Nanobody variants against a Tol-pal system-associated acyl-CoA thioesterase

The nanobody covers a patch of β-strands, bordered by helices and loops, on the Tol-pal system-associated acyl-CoA thioesterase from Alphaproteobacteria. Hydrophobic side chains lie among polar and charged ones on this surface. All structures and binding effects described here are predictions from modelled interfaces, not measurements.

Target sequence: MDSAAAAFGDRSAAACDLPRAGAGRVSRHHFPVRIYYEDTDFSGNVYHAAYLKFFERGRTEFLRAEGIHHAELAGQGIAFAVRSMEIAFDGAAHIDDLLTVTTEVAAVTGARLTLTQTILRGETVLTRASVVVAAIKTSGGPARLPKAVLERFAPAR

Starting nanobody: QVQLQESGGGLVQPGGSLRLSCAASGRTDDIYVMGWFRQAPGKGREFVASILWDENIRDYTDSVKGRFTISRDNAKNTMYLQMNNLKPEDTATYYCARFESWSRGLRPSEAVHWGQGTQVTVSS

Here is the predicted structure of the unmutated complex.
């Protein structure tokens, strides 16, 4: 089974971090991304396509922090696919910048998860996105979001 | 390869103050999210405070708001917890921890590195 449990000093208390009654359901998530030379184009600016990768990393780590792992879902025959993204590029990033990818849930349905994401340098917003993620069967075709996912992302009361 | 070392714990009377330090060493150039946790005897580790350096964002558990202040000296790779108006209920082993990402109310299971802990005892 999972050997990660051995890293805790209090195994009994830490075994049930999720879901916790009374805690805020899901707060805005922040993931730091350092810009490397490989992310930039000849001008020294981060190339537009690289931001899509940063958004994806942010989404993956957001889900991981909530106990949702892509590999485990795939073992259950379910994957997430981006159905659509709307992106606005408001400012440039450069080599050695430290950016923050933020992720929060805007809406959830039986089959889709809509996420609002931003990329910031300090307090300055550089890029913002609205991302619709759909559940799909790994065999192909649409799927419903797992019940645990729906319950986790329900709006805070 | 990050190593975290807490210091500054001790015995203090109710209403007193202590300042805890968490010095980071090793590969420290990617330490952006850190926090303090505490563990009273027979209980699990409980979130106390956290800090995200590049946005200067801080979070506190409700029972310490207004009494505890988390801060960070990036030049020294050291995080601090200033604890004022200490109460017997604050008695615990205090741990610093590093995280790969930040949200309000960080959980112990999200930590990627832990310090060894420092004891704080508030007793008359």
């Amino acid at each position: 089974m999972d050997s990660a449990a051995a890293a805790f000093g209090d195994r009994s208390a830490a075994a049930c971090d999720l879901p916790r009654a009374g805690a805020g359901r899901v707060s805005r998530h922040h993931f730091p991304v350092r810009i490397y030379y490989e992310d930039t184009d000849f001008s020294g600016n981060v190339y537009h396509a690289a931001y899509l990768k940063f958004f994806e990393r942010g989404r993956t780590e957001f889900l991981r922090a909530e106990g949702i792992h892509h590999a485990e879902l795939a073992g259950q025959g379910i994957a997430f696919a981006v159905r659509s993204m709307e992106i606005a590029f408001d400012g440039a990033a450069h080599i050695d910048d430290l950016l923050t990818v933020t992720t929060e849930v805007a809406a959830v349905t039986g089959a889709r998860l809509t996420l609002t994401q931003t990329i910031l340098r300090g307090e300055t917003v550089l890029t913002r996105a609205s991302v619709v993620v759909a559940a799909i069967k790994t065999s192909g075709g649409p799927a419903r979001l797992p019940k645990a996912v729906l319950e986790r992302f329900a709006p805070a009361r | 390869q990050v190593q975290l070392q807490e210091s500054g714990g001790g015995l203090v009377q109710p209403g007193g103050s202590l300042r805890l330090s968490c010095a980071a060493s090793g590969r420290t150039d990617d330490i952006y999210v850190m926090g303090w946790f505490r563990q009273a005897p027979g209980k699990g580790r409980e979130f106390v405070a956290s800090i995200l350096w590049d946005e200067n964002i801080r979070d506190y558990t409700d029972s310490v708001k207004g009494r505890f202040t988390i801060s960070r000296d990036n030049a020294k790779n050291t995080m601090y917890l200033q604890m004022n108006n200490l109460k017997p209920e604050d008695t615990a082993t205090y741990y610093c921890a590093r995280f790969e990402s930040w949200s309000r109310g960080l959980r112990p299971s999200e930590a990627v590195h832990w310090g060894q802990g420092t004891q704080v005892t508030v007793s008359s």

Numbering is sequential along each chain, not by an antibody scheme. Initially, the nanobody's CDR1 and CDR2 loops meet target Pro32, Leu98 and their neighbours, while CDR3 Trp102 pairs backbone to backbone with target His30. Each variant mutates the running best, beginning with the starting nanobody.

1. Y32R+D54E+R104K+S109T alters all three loops. Binder Tyr32 (CDR1) packs against target Pro32 and Leu98 and hydrogen-bonds to Arg34, while binder Asp54 (CDR2) contacts target Leu98 and Thr100. In CDR3, Arg104 grazes target Ser27 and Ser109 hydrogen-bonds to target Asp17. Predicted affinity is far lower, and the starting design stays. No reliable pose emerges, though a positive charge beside target Arg34 is a plausible liability.

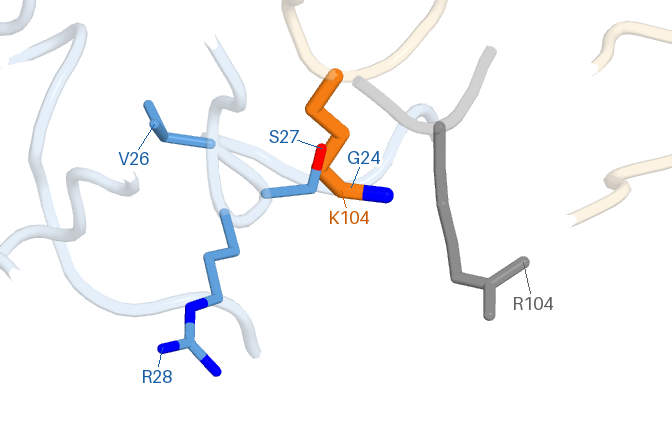
R104K is overlaid on the earlier pose near target Ser27 and Arg28, with the old side chain gray, the new one orange and target residues blue. In every panel, a dashed line is a polar contact in that particular model; some don't hold up in repeat predictions, and the text doesn't count them.

2. In W53F+E55L+E100M+P108T, CDR2 Trp53 and Glu55 start against target Leu98 and Thr100, respectively. CDR3 Glu100 brushes target Phe31 and Pro32, and CDR3 Pro108 brushes target Asp17. Predicted binding is improved, and all four mutations are carried forward. In a shifted pose, binder Leu55 packs against target Thr100 and Gly122, and binder Glu110 reaches target Ala65. The other new residues make little contact. Leucine may suit close packing better than a carboxylate, but its contribution is not isolated.

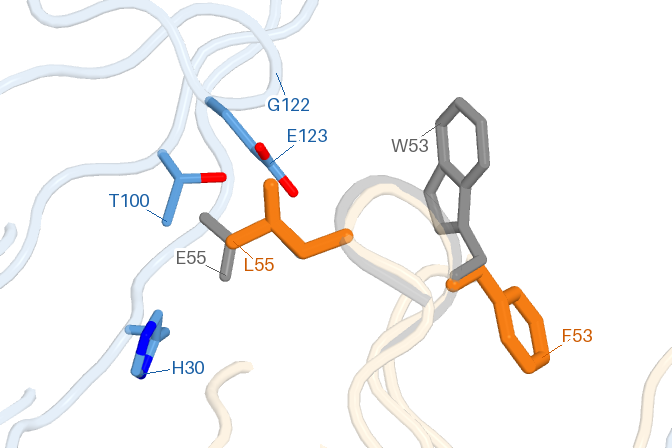
E55L and W53F are shown near target His30, Thr100, Gly122 and Glu123, with the old binder overlaid on the new pose.

3. Y32T+R58Y replaces the binder tyrosine spanning target Pro32, Leu98 and Arg34, along with a CDR2 arginine that has no stable contact. The variant comes out behind in the prediction and is dropped. The pose moves, binder Thr32 retains only target Pro32, and binder Tyr58 stays unengaged. Threonine is probably too small and polar to cover this hydrophobic patch.

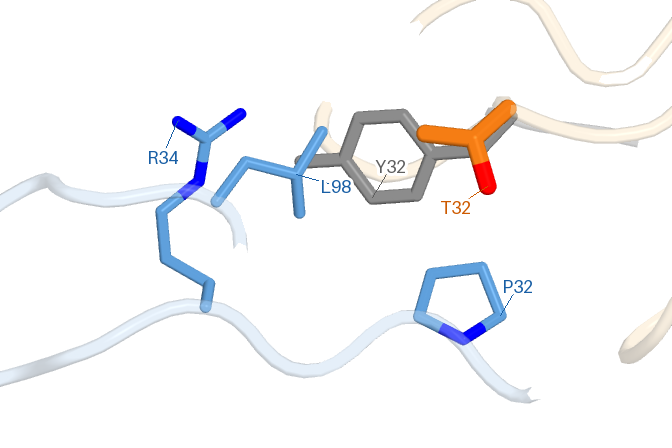
Y32T is shown with target Pro32, Arg34 and Leu98.

4. I57V+R107Y changes CDR2 Ile57, in marginal contact with target His30, and CDR3 Arg107, which hydrogen-bonds to the backbone of target Ala65 near the like-charged Arg152. The pair is expected to reduce affinity sharply and is not kept. No dependable pose is found. Tyrosine may serve this helical edge poorly, even though it removes a potential repulsion.

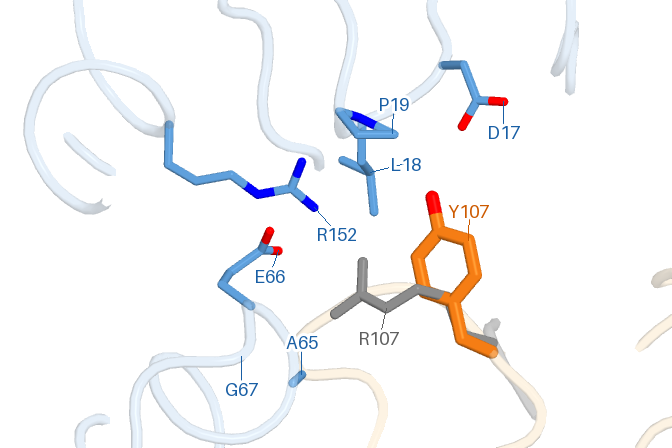
R107Y is overlaid on the earlier pose near target Ala65, Glu66 and Arg152.

5. D54A+R58H+D59T+S101N affects binder Asp54, which rests on target Leu98, and the unengaged CDR2 residues Arg58 and Asp59. It also replaces CDR3 Ser101, which hydrogen-bonds to target His29 and fits against Phe31. Predicted binding is greatly reduced, so the running best stands. The placement is uncertain, but asparagine may be too large for the serine's space.

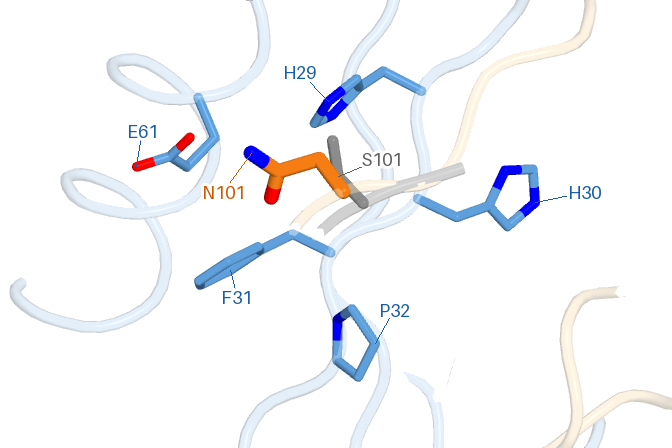
S101N is overlaid on the earlier pose near target His29 and Phe31.

6. Y32I+D54H exchanges two binder residues that touch target Leu98, the tyrosine also contacting target Pro32 and Arg34. The combination is predicted to strengthen binding and becomes the running best. After a shift in pose, both new side chains pack against target Pro32 and Leu98, and binder His54 hydrogen-bonds to target Thr100. The tyrosine's hydrogen bond to target Arg34 is lost, suggesting that hydrophobic coverage can outweigh it.

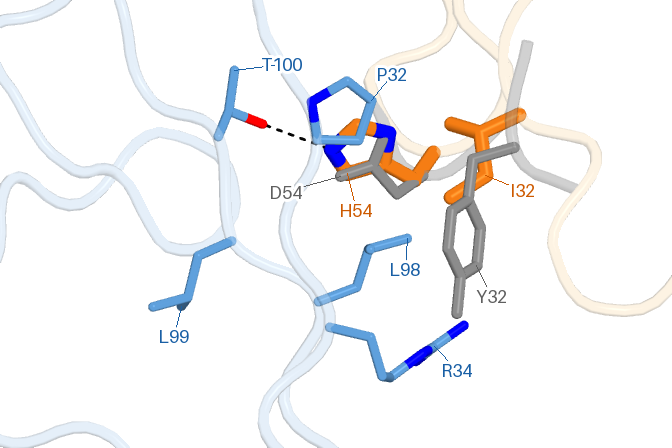
Y32I and D54H are shown with target Pro32, Arg34, Leu98 and Thr100.

7. V33A+F99L shrinks CDR1 Val33, which only skims target Pro32, and CDR3 Phe99, which has no lasting target contact. Predicted affinity is higher, and both mutations are retained. Neither new residue engages the target, so the effect is probably indirect, through reseating of the loops. Binder Asp29 gains a salt bridge and a backbone hydrogen bond with target Arg34, and binder Ile32 reaches target His30. Meanwhile, binder His54 leaves target Leu98, and binder Leu55 moves from target Thr100 and Gly122 to Glu123.

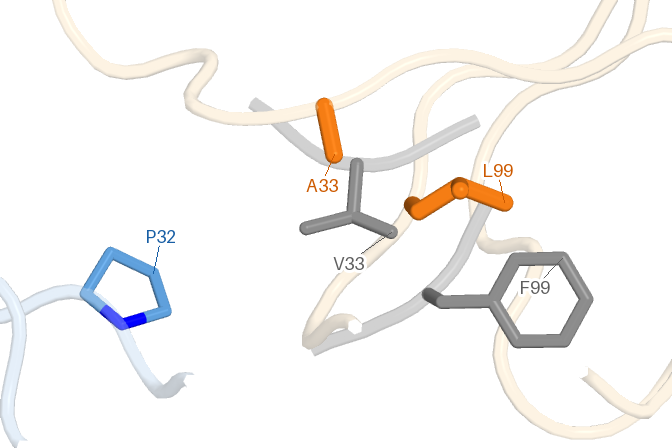
V33A and F99L are shown with target Pro32.

8. L55N+M100W replaces binder Leu55, lying against target Glu123, and binder Met100, lightly touching target Phe31, Pro32 and Glu61. This variant falls far behind in the prediction and is set aside. Binder Asn55 keeps the leucine's contact, and binder Trp100 packs on target Phe31 and hydrogen-bonds to Glu61. However, binder His54 loses its hydrogen bond to target Thr100, which may cost more than the tryptophan adds.

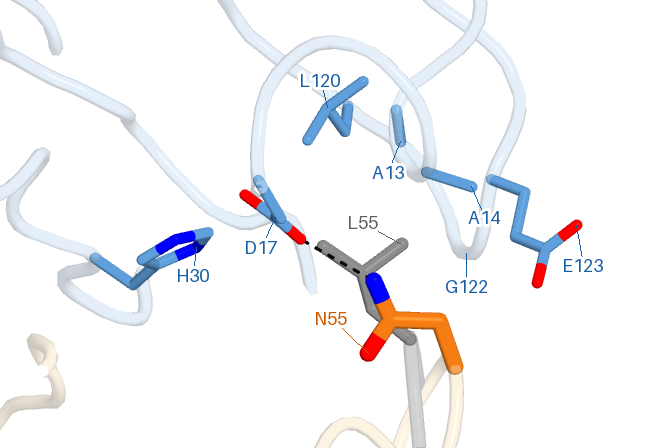
L55N is shown near target Leu120, Gly122 and Glu123.

9. D30G+L55W removes the side chain of CDR1 Asp30, which grazes target Arg34 and Leu98, and enlarges binder Leu55 beside target Glu123. The pair is predicted to weaken binding substantially and is discarded. In the shifted pose, binder Trp55 takes the place of binder His54 on target Thr100, and binder Asp29 loses its backbone hydrogen bond to target Arg34. New packing between binder Ser103 and target His29 apparently cannot compensate.

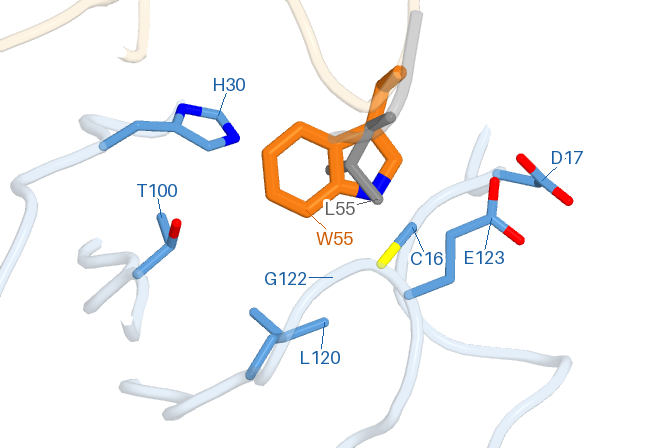
L55W is shown near target Thr100, Gly122 and Glu123.

10. L52D+L55M substitutes two CDR2 leucines, Leu52 against target His30 and Leu55 against target Glu123. Predicted affinity is much lower, and the running best is kept. The model cannot place the variant reliably. Burying a carboxylate where binder Leu52 packs could be costly, although the methionine may also contribute.

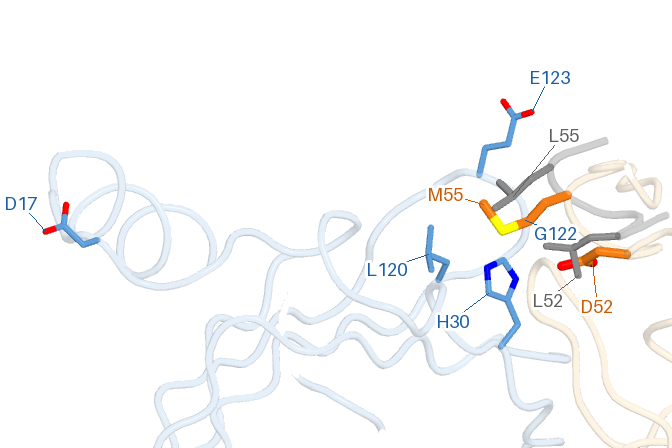
L52D and L55M are shown near target His30 and Glu123.

11. H54Y+L55Y+S101L+R107N changes four contacting binder residues. His54 hydrogen-bonds to target Thr100, Leu55 meets target Glu123, Ser101 sits against target His29 and Phe31, and Arg107 now forms a salt bridge with target Glu66. Together the mutations are expected to reduce affinity severely, and none is kept. With no credible pose, the cause is unclear, though several polar interactions are at risk simultaneously.

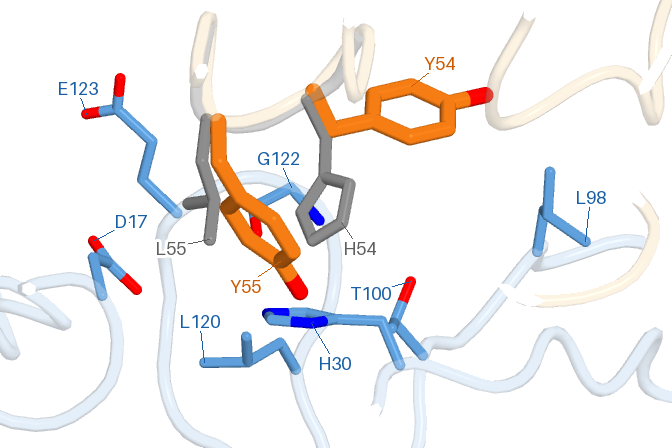
H54Y and L55Y are overlaid on the earlier pose near target Thr100, Gly122 and Glu123.

12. S103R+R107D alters CDR3 Ser103, which brushes target Ser27, Arg28 and His29, and reverses the charge of binder Arg107, the partner of target Glu66. Predicted binding is essentially unchanged, and the running best remains. Binder Asp107 disengages, while binder Arg103 packs against target His29 and takes over the salt bridge. The positive charge can apparently be supplied from either position.

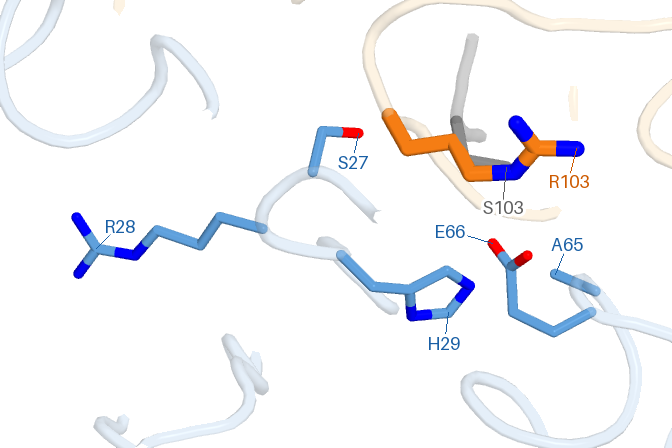
S103R is shown near target His29 and Glu66.

13. D30E+L55F+S101R+R104Q covers binder Asp30, loosely touching target Arg34 and Leu98, and binder Leu55, against target Glu123. In CDR3, it replaces Ser101, against target His29 and Phe31, and Arg104, whose backbone hydrogen-bonds to target Ser27. Predicted binding is strongly reduced, and the variant is dropped. Its pose is unresolved, but crowding by arginine at binder position 101 is one possible cause.

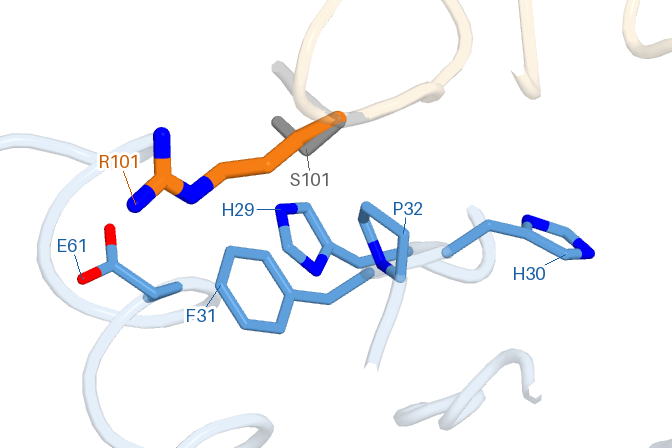
S101R is overlaid on the earlier pose near target His29, Phe31 and Glu61.

14. D30M+H54Y+S101K+R104P replaces the binder residues that contact target Arg34 (weakly), Thr100, His29 and Ser27, respectively. The variant comes out far behind in the prediction and is not adopted. The nanobody docks differently, with its Met30 on target His48, its Tyr54 against target Leu52, Lys53 and Glu56, its Lys101 on target Glu86 and its Pro104 on target Arg83. This relocation suggests that the original fit is disrupted.

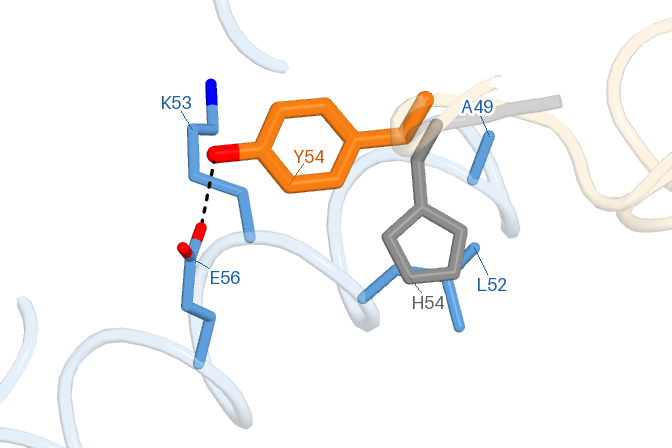
H54Y is shown near target Leu52, Lys53 and Glu56, with the old binder overlaid on the new pose.

15. L52Y+R107Q enlarges the binder leucine resting on target His30 and neutralizes the arginine paired with target Glu66. A large drop in predicted affinity leaves the running best in place. Binder Tyr52 keeps the His30 contact and hydrogen-bonds to target Thr100, while binder His54 loses that bond and moves onto target Leu98. Binder Ile32 leaves target His30, and the salt bridges to target Arg34 and Glu66 both disappear. The larger ring may push the interface out of alignment.

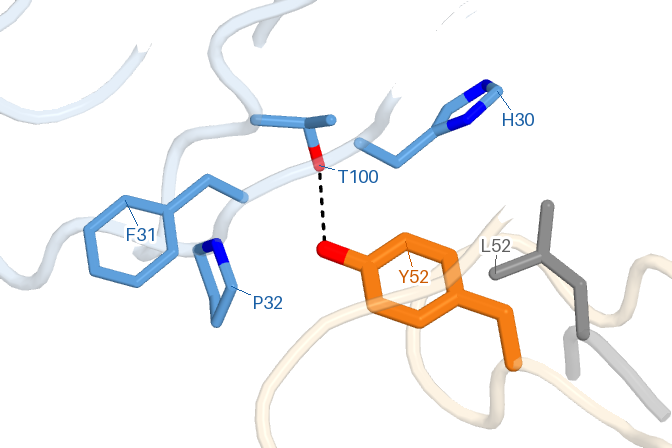
L52Y is shown near target His30 and Thr100.

16. D29W+L52S replaces binder Asp29, the charged partner of target Arg34, and binder Leu52, which covers target His30. The pair is predicted to weaken binding greatly and is discarded. No convincing pose results. Tryptophan cannot form the salt bridge and serine offers little packing surface, so either could be responsible.

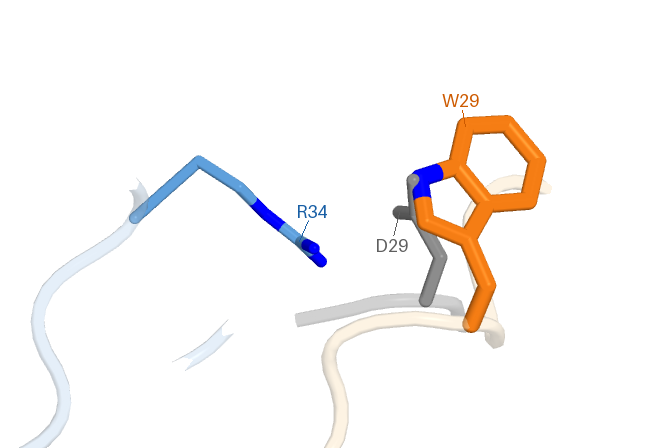
D29W is overlaid on the earlier pose near target Arg34.

17. D30W+I57V changes binder Asp30, at the fringe of target Arg34 and Leu98, and binder Ile57, now packed against target Asp17. Predicted binding is reduced, and neither mutation is carried forward. Binder Trp30 packs against target Arg34, while the shorter Val57 hardly reaches target Asp17. Looser packing there, or the loss of negative charge near the arginine, may explain the result.

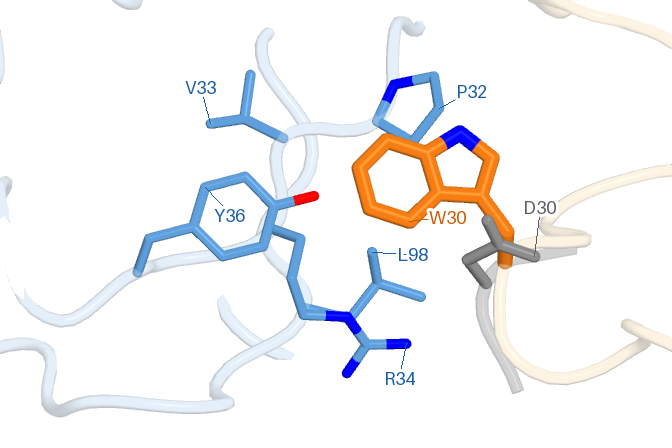
D30W is shown near target Arg34 and Leu98.

18. D29E+I32V+H54K+L55I makes modest changes to binder Asp29, paired with target Arg34, Ile32, spanning target His30, Phe31, Pro32 and Leu98, and Leu55, beside target Glu123. It also puts lysine in place of binder His54 at target Thr100. Predicted affinity is far lower, and the running best holds. No trustworthy pose is obtained. Side-chain shape may matter as much as chemical class, although the lysine alone could be responsible.

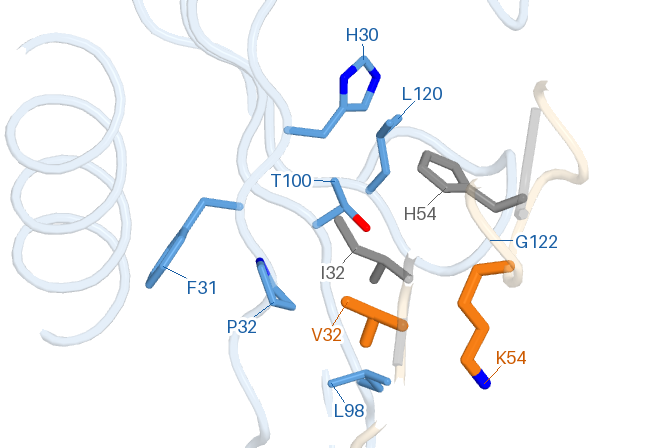
I32V and H54K are overlaid near target Pro32, Leu98 and Thr100.

The best design overall is variant 7, which carries Y32I+V33A+W53F+D54H+E55L+F99L+E100M+P108T. Its interface is modelled with confidence, and its predicted affinity is far higher than that of the starting nanobody.

Final nanobody: QVQLQESGGGLVQPGGSLRLSCAASGRTDDIIAMGWFRQAPGKGREFVASILFHLNIRDYTDSVKGRFTISRDNAKNTMYLQMNNLKPEDTATYYCARLMSWSRGLRTSEAVHWGQGTQVTVSS

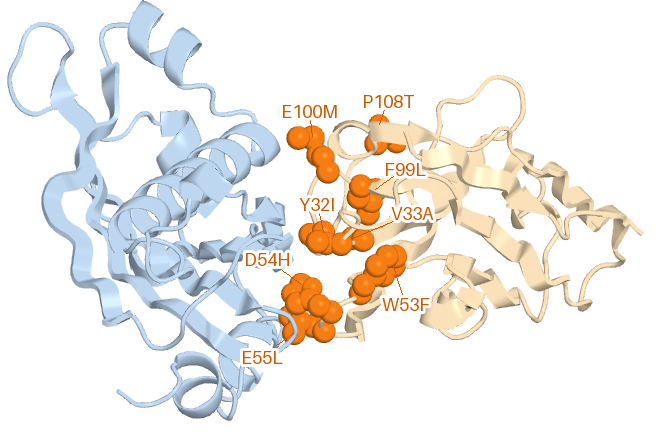
The final complex is shown with the target pale blue, the binder pale orange and side chains that differ from the start as orange spheres.

The predictions favor a binder that follows the target strand from His29 to Arg34. On the binder, this means a hydrophobic isoleucine at 32 over target Pro32 and Leu98, leucine at 52 against target His30, and a small serine at 101 hydrogen-bonded to target His29, with Trp102 pairing along the backbone. Around this centre, they favor binder His54 hydrogen-bonded to target Thr100, aliphatic packing from binder Leu55 and Ile57, and smaller side chains at binder positions 33 and 99. At the edges, target Arg34 suits an aspartate at binder position 29, and target Glu66 an arginine at 107 or 103.

The same predictions argue against enlarging binder Ser101, replacing either CDR2 leucine, or adding aromatic contacts at the expense of the His54 hydrogen bond. Because every variant combines mutations, these preferences for individual positions remain inferences.